The target was the outer membrane protein OmpW from Gammaproteobacteria.

Target sequence: MKKTLTNIAIVAALAATSSFAMANKAGDMIARVGAVNVTPSSDKATIYAGGNTVDLGAGALTASVESDTQLGLNFVYFATDKIAVELLAATPFSHDLKVHSGSTELDLGKTKHLPPTLSALYYLNAPSDKFQPYLGLGINYTVFFEEEFAPGVTGAGSVGGLNLTDLKLKNSWGLSAQIGFDYHLDEKWLVNASARYIDIDTTATFKAIDGSVPGKVEVSIDPMVYMVSVGYKF

Starting binder sequence: DEKAIEEFLENKNGKLFLKFVEKFLELRAEGSDDPEDLEELLELFKELFGQFDTEPYPEEDRALFEFIKKILYLYFELLIEAAKQ

The two are predicted to dock like this:
């Protein structure tokens, strides 16, 4: 009887060790590296100069933001066997900006940003499952930098004589929501895919003409952010 | 569940994660864009990772952890420099 209880304890310990080697648990960490795509909303934002819309013959000028893809790194720490904290980082995104006059589209400029995002993840399946879908809620901080206008809208001979300069985008705090999954290939390696919505709203400011006319665009970027990655579980 | 969460909150690493999260939420609530606040956040991040116990992990994973840590430090430094623009 004593020998039988000892054998049960040994088997239970081995089973727990095996589950520990596969199952998510408190203190586990995952690093993921992959591609991150930021796809802004297709909404166009009206351009204002001196408090007025700008019309070059085909209606008010609007701006839009193009997508970009960068190298992403995220780090996950399990607070429990089903709840984790995630930090998303990426190499700087560079988004082309377009200006629209009616159906005509021209280069407006570009901006870079870094969008660190801190999320809480809730894993839906049993911690030992190979397929680990999760939901996430988080907070994003987006820092814009290296804003510049394209050659066709700045300087002598600029479109409409606008001579746009001093582009600046205000940094943004926003909420995020995501779905994603880990698929465990073995005890260490996994693949991951995620889709997240990030609330990114900014005010772009600039100068026009000879720098005497202030300009403004209220931009709702509000992107979908997709990531596919390979992960390593420590 | 409630016991697992309680153990996390009393753990040294858990307390440091909580401090980091609390600071991030505080900056969000204030709408901060001050680079010095990001510098403070980086210092909390360094404290967390500097006190993190890596002994339970295999030696080869510790080297990878050190590499990831340095990349994340670089990322925060780039963020701070970008915010100073």
């Amino acid at each position: 009887m004593k020998k039988t209880l000892t054998n049960i304890a040994i088997v239970a310990a081995l089973a727990a060790t095996s589950s520990f080697a596969m199952a998510n648990k408190a203190g586990d960490m995952i690093a993921r590296v992959g591609a991150v795509n930021v796809t802004p909303s297709s909404d166009k934002a009206t351009i204002y100069a001196g408090g007025n819309t700008v019309d070059l013959g085909a209606g008010a000028l609007t701006a839009s933001v193009e997508s970009d893809t960068q190298l992403g790194l995220n780090f996950v720490y399990f607070a429990t066997d089903k709840i984790a904290v995630e930090l998303l980082a990426a190499t700087p995104f560079s988004h082309d900006l377009k200006v629209h006059s009616g159906s005509t589209e021209l280069d407006l400029g570009k901006t870079k940003h870094l969008p660190p995002t801190l999320s809480a993840l809730y894993y839906l399946n049993a911690p030992s499952d190979k397929f680990q879908p999760y939901l996430g809620l988080g907070i994003n901080y987006t820092v814009f930098f290296e804003e510049e206008f394209a050659p066709g809208v700045t300087g002598a001979g600029s479109v409409g004589g606008l001579n746009l300069t001093d582009l600046k985008l205000k940094n943004s705090w926003g909420l995020s929501a995501q779905i994603g999954f880990d698929y465990h290939l073995d005890e260490k390696w996994l693949v991951n895919a995620s889709a997240r919505y990030i609330d990114i709203d900014t005010t772009a400011t600039f100068k026009a003409i000879d720098g005497s006319v202030p300009g403004k665009v209220e931009v709702s970027i509000d992107p979908m952010v997709y990531m596919v990655s390979v992960g390593y579980k420590f | 569940d409630e016991k697992a969460i309680e153990e996390f909150l009393e753990n040294k690493n858990g307390k440091l994660f909580l401090k980091f999260v609390e600071k991030f939420l505080e900056l969000r609530a204030e709408g901060s864009d001050d680079p010095e606040d990001l510098e403070e956040l980086l210092e909390l991040f360094k404290e967390l990772f500097g006190q993190f116990d890596t002994e339970p992990y295999p030696e080869e994973d510790r080297a990878l952890f050190e590499f990831i840590k340095k990349i994340l430090y670089l990322y925060f430094e780039l963020l701070i420099e970008a915010a100073k623009q």

Every structure and binding effect described here came from computation, and none was measured.

The first candidate carried L72F, in the binder's fourth helix, where leucine rested against the target's L73. Regarding the target, this variant was predicted to be a better binder than the starting design, and it became the working design. The phenylalanine kept L73 and also reached N74, F75, L87 and A89. The broader ring probably covered a largely hydrophobic patch of strands that leucine could not span.

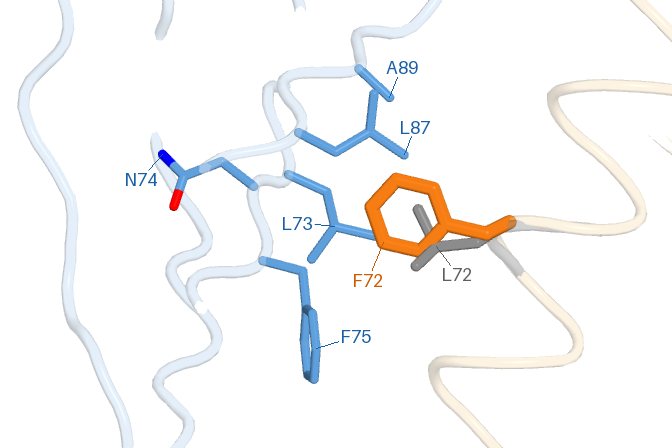
L72F beside target L73, N74, F75, L87 and A89, with the old side chain gray, the new one orange and target residues blue. Dashes in these pictures mark polar contacts in a single prediction; the text follows the consensus of the predictions, so the two can differ.

Next came A4S, in the first helix, where alanine met T80 in a target loop. With this change, the binder's affinity was expected to hold steady, and alanine stayed. Serine touched the same threonine, so its hydroxyl apparently found nothing useful to add.

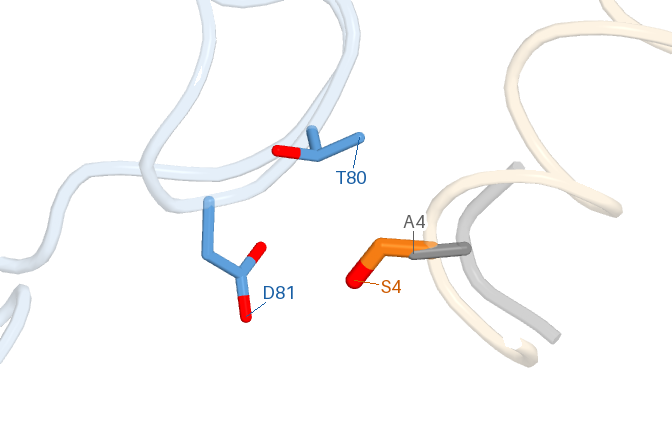
A4S beside target T80 and D81.

Back in the fourth helix, Y75I replaced a tyrosine that lay against the target's A89, A90, L114 and P116. Carrying Y75I, the binder was predicted to bind far worse than the working design. No reliable placement on the target emerged, leaving no new contacts to read. A short, branched side chain may have been a poor stand-in for the long, flat tyrosine.

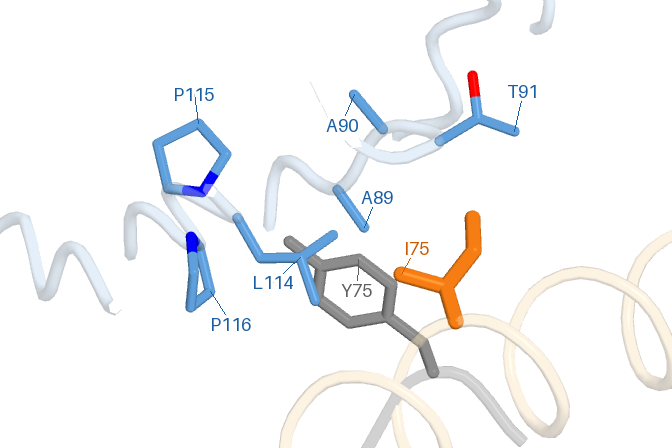
Y75I with target A89, A90, L114 and P116.

Y75M put flexible methionine in place of that same tyrosine. This variant was modelled as a far worse binder than the working design. Its position on the target was also uncertain, which suggested that hydrophobic length alone was not enough.

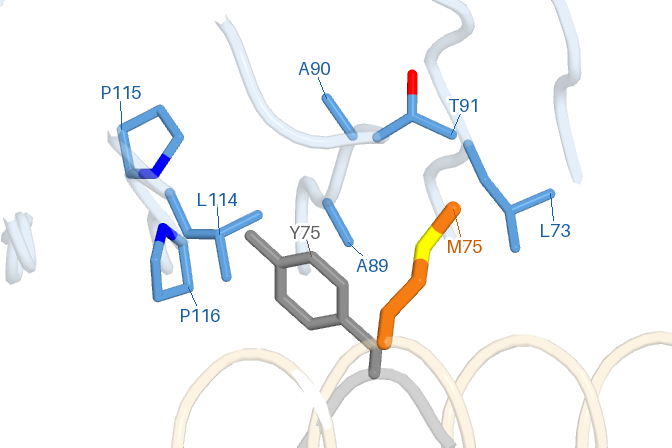
Y75M with target L73, A89, A90, L114 and P116.

Y75F kept the ring that faced those target residues and removed only the hydroxyl. Predicted affinity fell sharply, again without a trustworthy bound arrangement, so tyrosine stayed. All three replacements lacked the hydroxyl, making it a likely key to this position, although such uncertain structures could not show why.

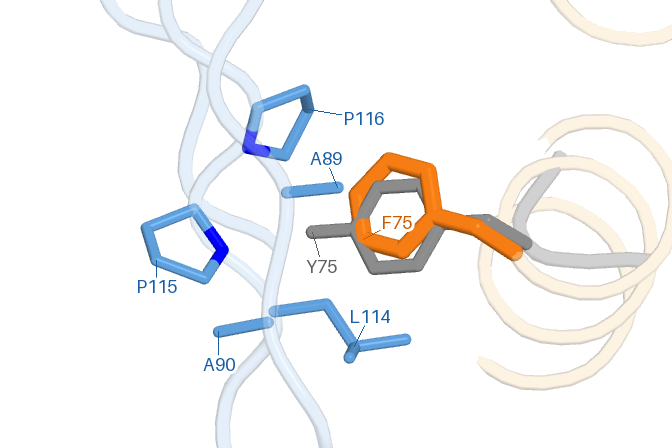
Y75F with target A89, A90, L114 and P116.

We then came to Y57W, in the loop before the fourth helix. This tyrosine hydrogen-bonded to the backbone of the target's G27 and leaned on M29 and F234. Carrying Y57W, the binder was expected to bind much like the working design, and the change was not kept. Tryptophan lost the hydrogen bond but held both hydrophobic partners, while contacts elsewhere came and went. Another aromatic ring seemed an adequate substitute.

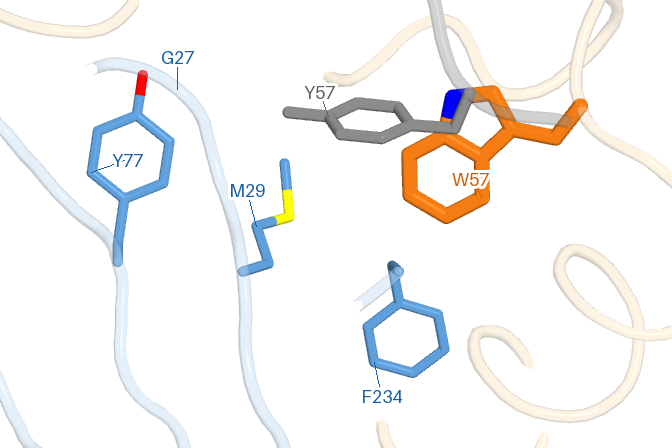
Y57W among target G27, M29, Y77 and F234.

F20V, in the second helix, shrank a phenylalanine that only grazed the target's L87. The variant was a worse binder in the prediction, and was set aside. Valine did meet the target's L118, but the binder's F8 and F17 lost target Y77, and F17 also lost target F75. Perhaps the large ring had helped position its neighbors.

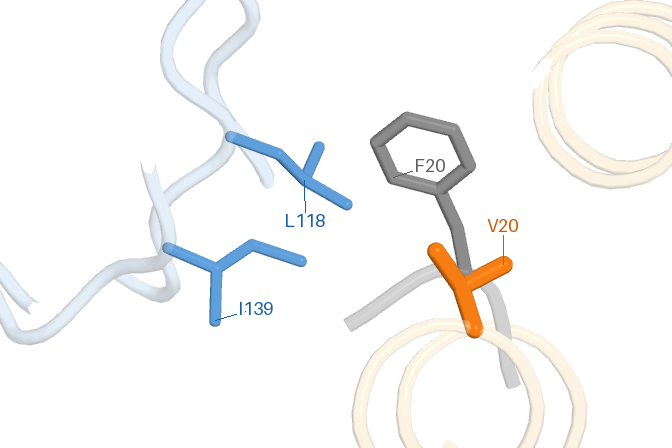
F20V near target L118 and I139, with the old binder laid onto the new pose.

A82L lengthened an alanine near the end of the fourth helix that touched the target's F145. With leucine there, affinity was predicted to rise, and A82L joined L72F in the working design. Leucine reached both L114 and F145, plausibly filling hydrophobic space between them. The whole binder also shifted: its D1 gained a backbone hydrogen bond to target Y122, and its F8 traded target Y77 for I83. The benefit may therefore not have been purely local.

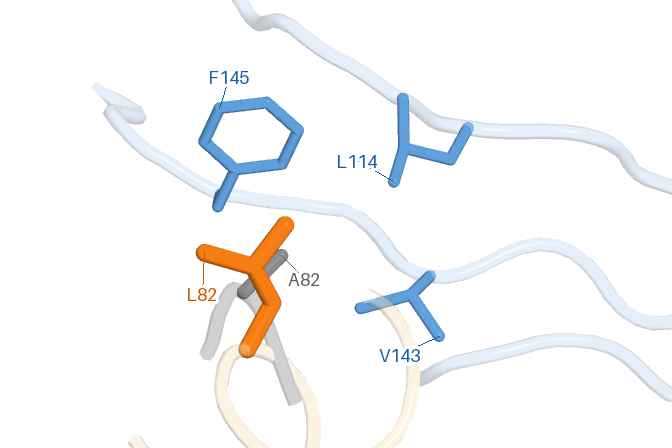
A82L beside target L114, V143 and F145.

One helical turn earlier, L78Y altered a leucine that sat against the target's L114. Carrying L78Y, the binder was modelled as binding about as well as the working design, so leucine remained. Tyrosine touched the same residue and gained no other partner. There seemed to be room for a ring, but no reward for it.

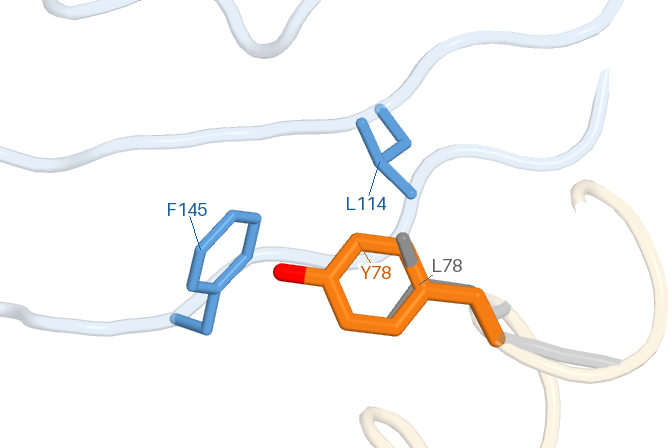
L78Y beside target L114 and F145.

Y57I returned to the loop tyrosine that contacted the target's G27, M29 and F234. This variant was predicted to be a far worse binder, and was dropped. Isoleucine kept only M29. Since tryptophan had given up the hydrogen bond at no evident cost, the likelier problem was the loss of a broad ring able to reach F234.

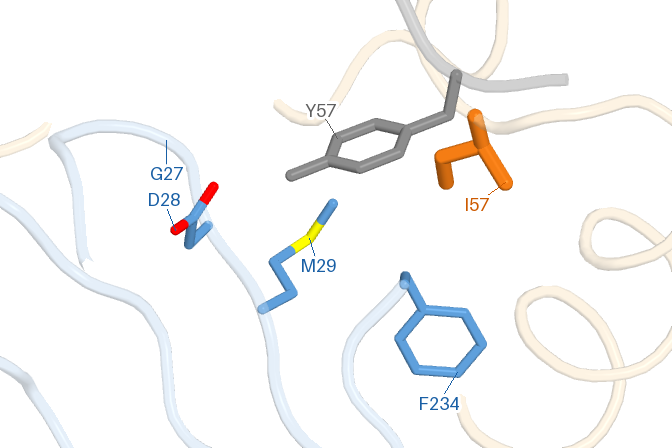
Y57I with target G27, M29 and F234.

In the third helix, F45L replaced a phenylalanine lying against the target's L87. Affinity was expected to fall steeply with this change, and phenylalanine stayed. Leucine still touched L87, but the binder's D1, E7 and F8 lost the contacts they had gained with A82L. The ring may have supported that arrangement, though the local contacts did not explain so large a drop.

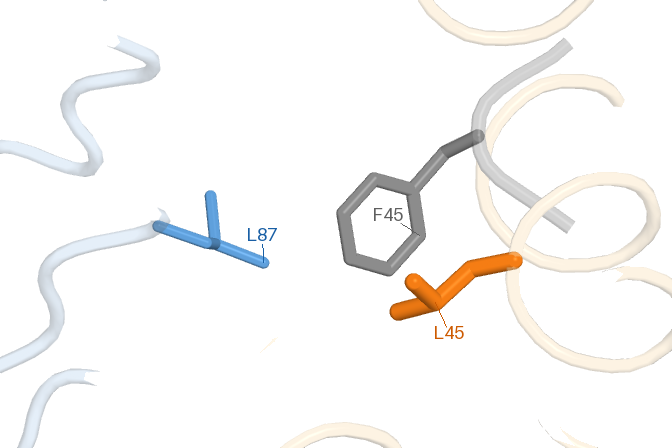
F45L beside target L87.

G31H added a side chain in the loop after the second helix, where glycine just brushed the target's K170. Carrying G31H, the binder was predicted to bind far worse, so glycine was retained. Histidine made only a glancing contact with the target's W173, and distant contacts slipped, including binder Y75 with target A90. Glycine allows backbone angles that other residues resist, and this loop may have needed them.

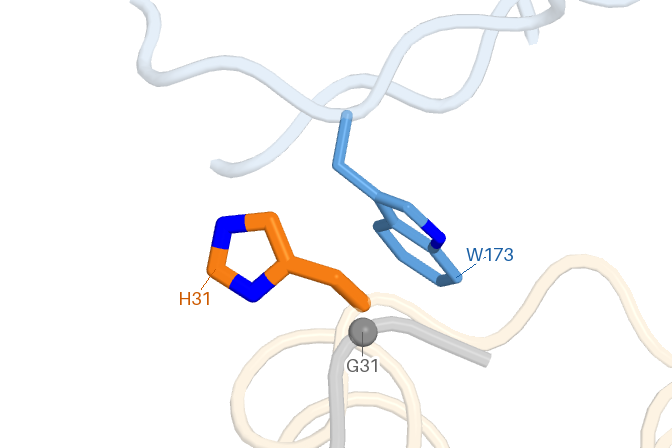
G31H near target W173, with the old binder laid onto the new pose.

L25A trimmed a second-helix leucine that was only marginally in touch with the target's L175. The variant came out as a worse binder in the prediction and was not adopted. Alanine had no lasting target contact, and the binder's V21 and Y75 lost target I139 and A90, respectively. The leucine probably steadied the surrounding packing more than its own faint contact suggested.

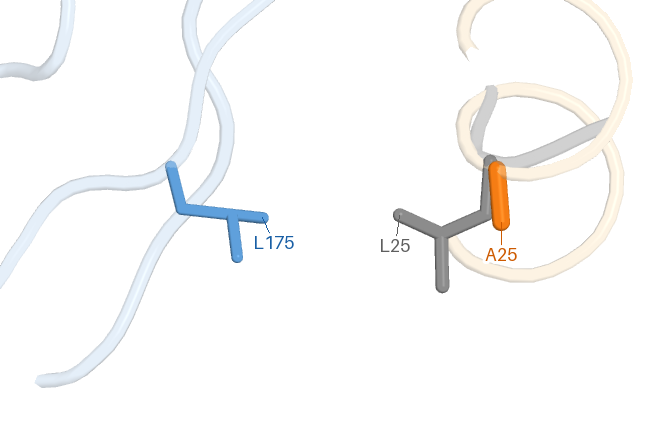
L25A near target L175.

L78S revisited the leucine facing the target's L114, this time with a small polar residue. Predicted affinity fell, and leucine again remained. Serine no longer held L114, and new hydrogen bonds from the binder's D33 to target Y141 and N171 did not make up the difference. Taken with the tyrosine result, this suggested that position 78 needed enough hydrophobic bulk to reach L114.

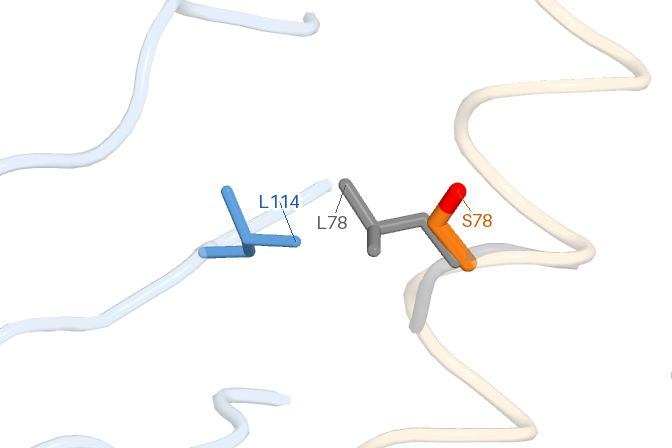
L78S near target L114.

N13P changed an asparagine at the start of the second helix, next to the target's Y77. Carrying N13P, the binder was predicted to bind better, and the change entered the working design. Proline kept Y77, while the binder's L48 and F52 gained target L118 and V85, respectively. Proline fits well in the first turn of a helix and offers a nonpolar face to aromatic rings, so either property may have helped.

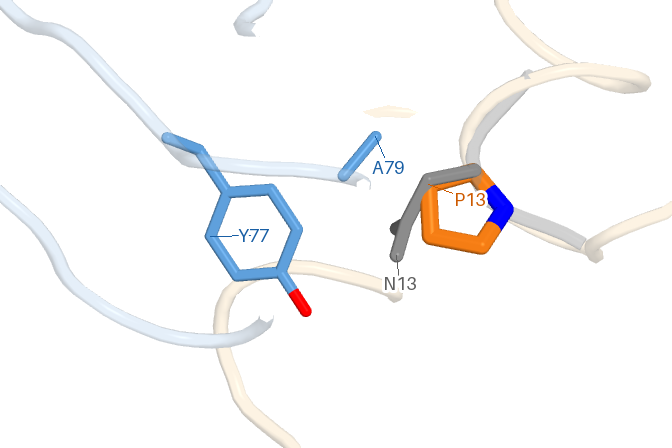
N13P beside target Y77 and A79.

F24W enlarged a second-helix ring that contacted the target's I139, N140, Y141 and W173. This variant was modelled as a far worse binder than the working design, and phenylalanine stayed. Tryptophan kept the same partners, but contacts were lost between binder R28 and target L175, binder S32 and target W173, and binder L48 and target L118. The bulkier ring probably crowded a site that was already well filled.

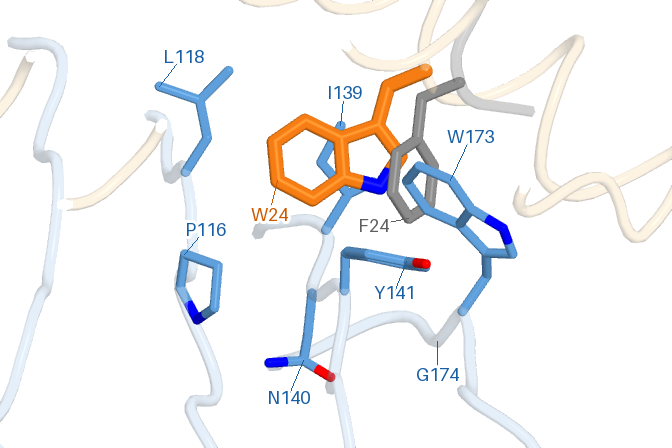
F24W among target I139, N140, Y141 and W173.

The best design overall thus combined L72F, A82L and N13P. It was predicted to bind far better than the starting design, with a confidently modelled interface.

Final binder sequence: DEKAIEEFLENKPGKLFLKFVEKFLELRAEGSDDPEDLEELLELFKELFGQFDTEPYPEEDRALFEFIKKIFYLYFELLIELAKQ

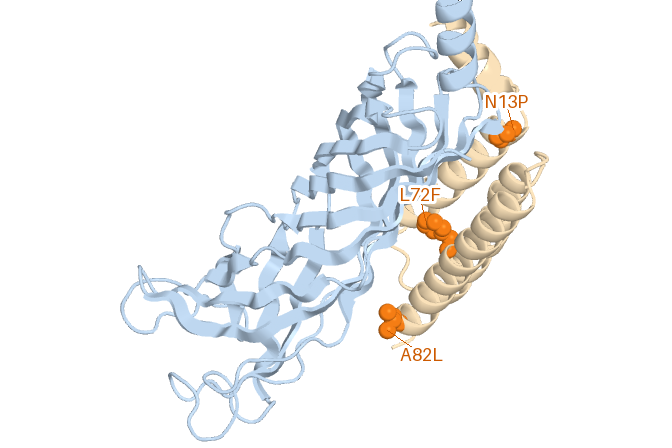
The final complex, with the target pale blue, the binder pale orange and the side chains that differ from the start as orange spheres.

So what did this target want? The predictions favored broad hydrophobic coverage of its strands. Along the binder's fourth helix, that meant phenylalanine at 72 over target L73, F75, L87 and A89, a sizeable hydrophobic residue at 78 against L114, and leucine at 82 against L114 and F145. Binder position 75 called specifically for tyrosine, which in the final model hydrogen-bonded to the backbone of target A90.

Elsewhere on the binder, the predictions favored proline at 13 against target Y77, phenylalanine at 20, 24 and 45, leucine at 25, glycine at 31, and an aromatic ring at 57 near target M29. The final model also had salt bridges from binder R28 to target D199 and from binder D61 to target K188, though neither was tested by a change.

The changes to avoid, by these predictions, were removing the hydroxyl at 75, shrinking the side chains at 20, 25, 45, 57 or 78, and adding bulk at 24 or 31. Extra size was favored where it reached new hydrophobic partners, and even residues with little direct target contact could be costly to replace.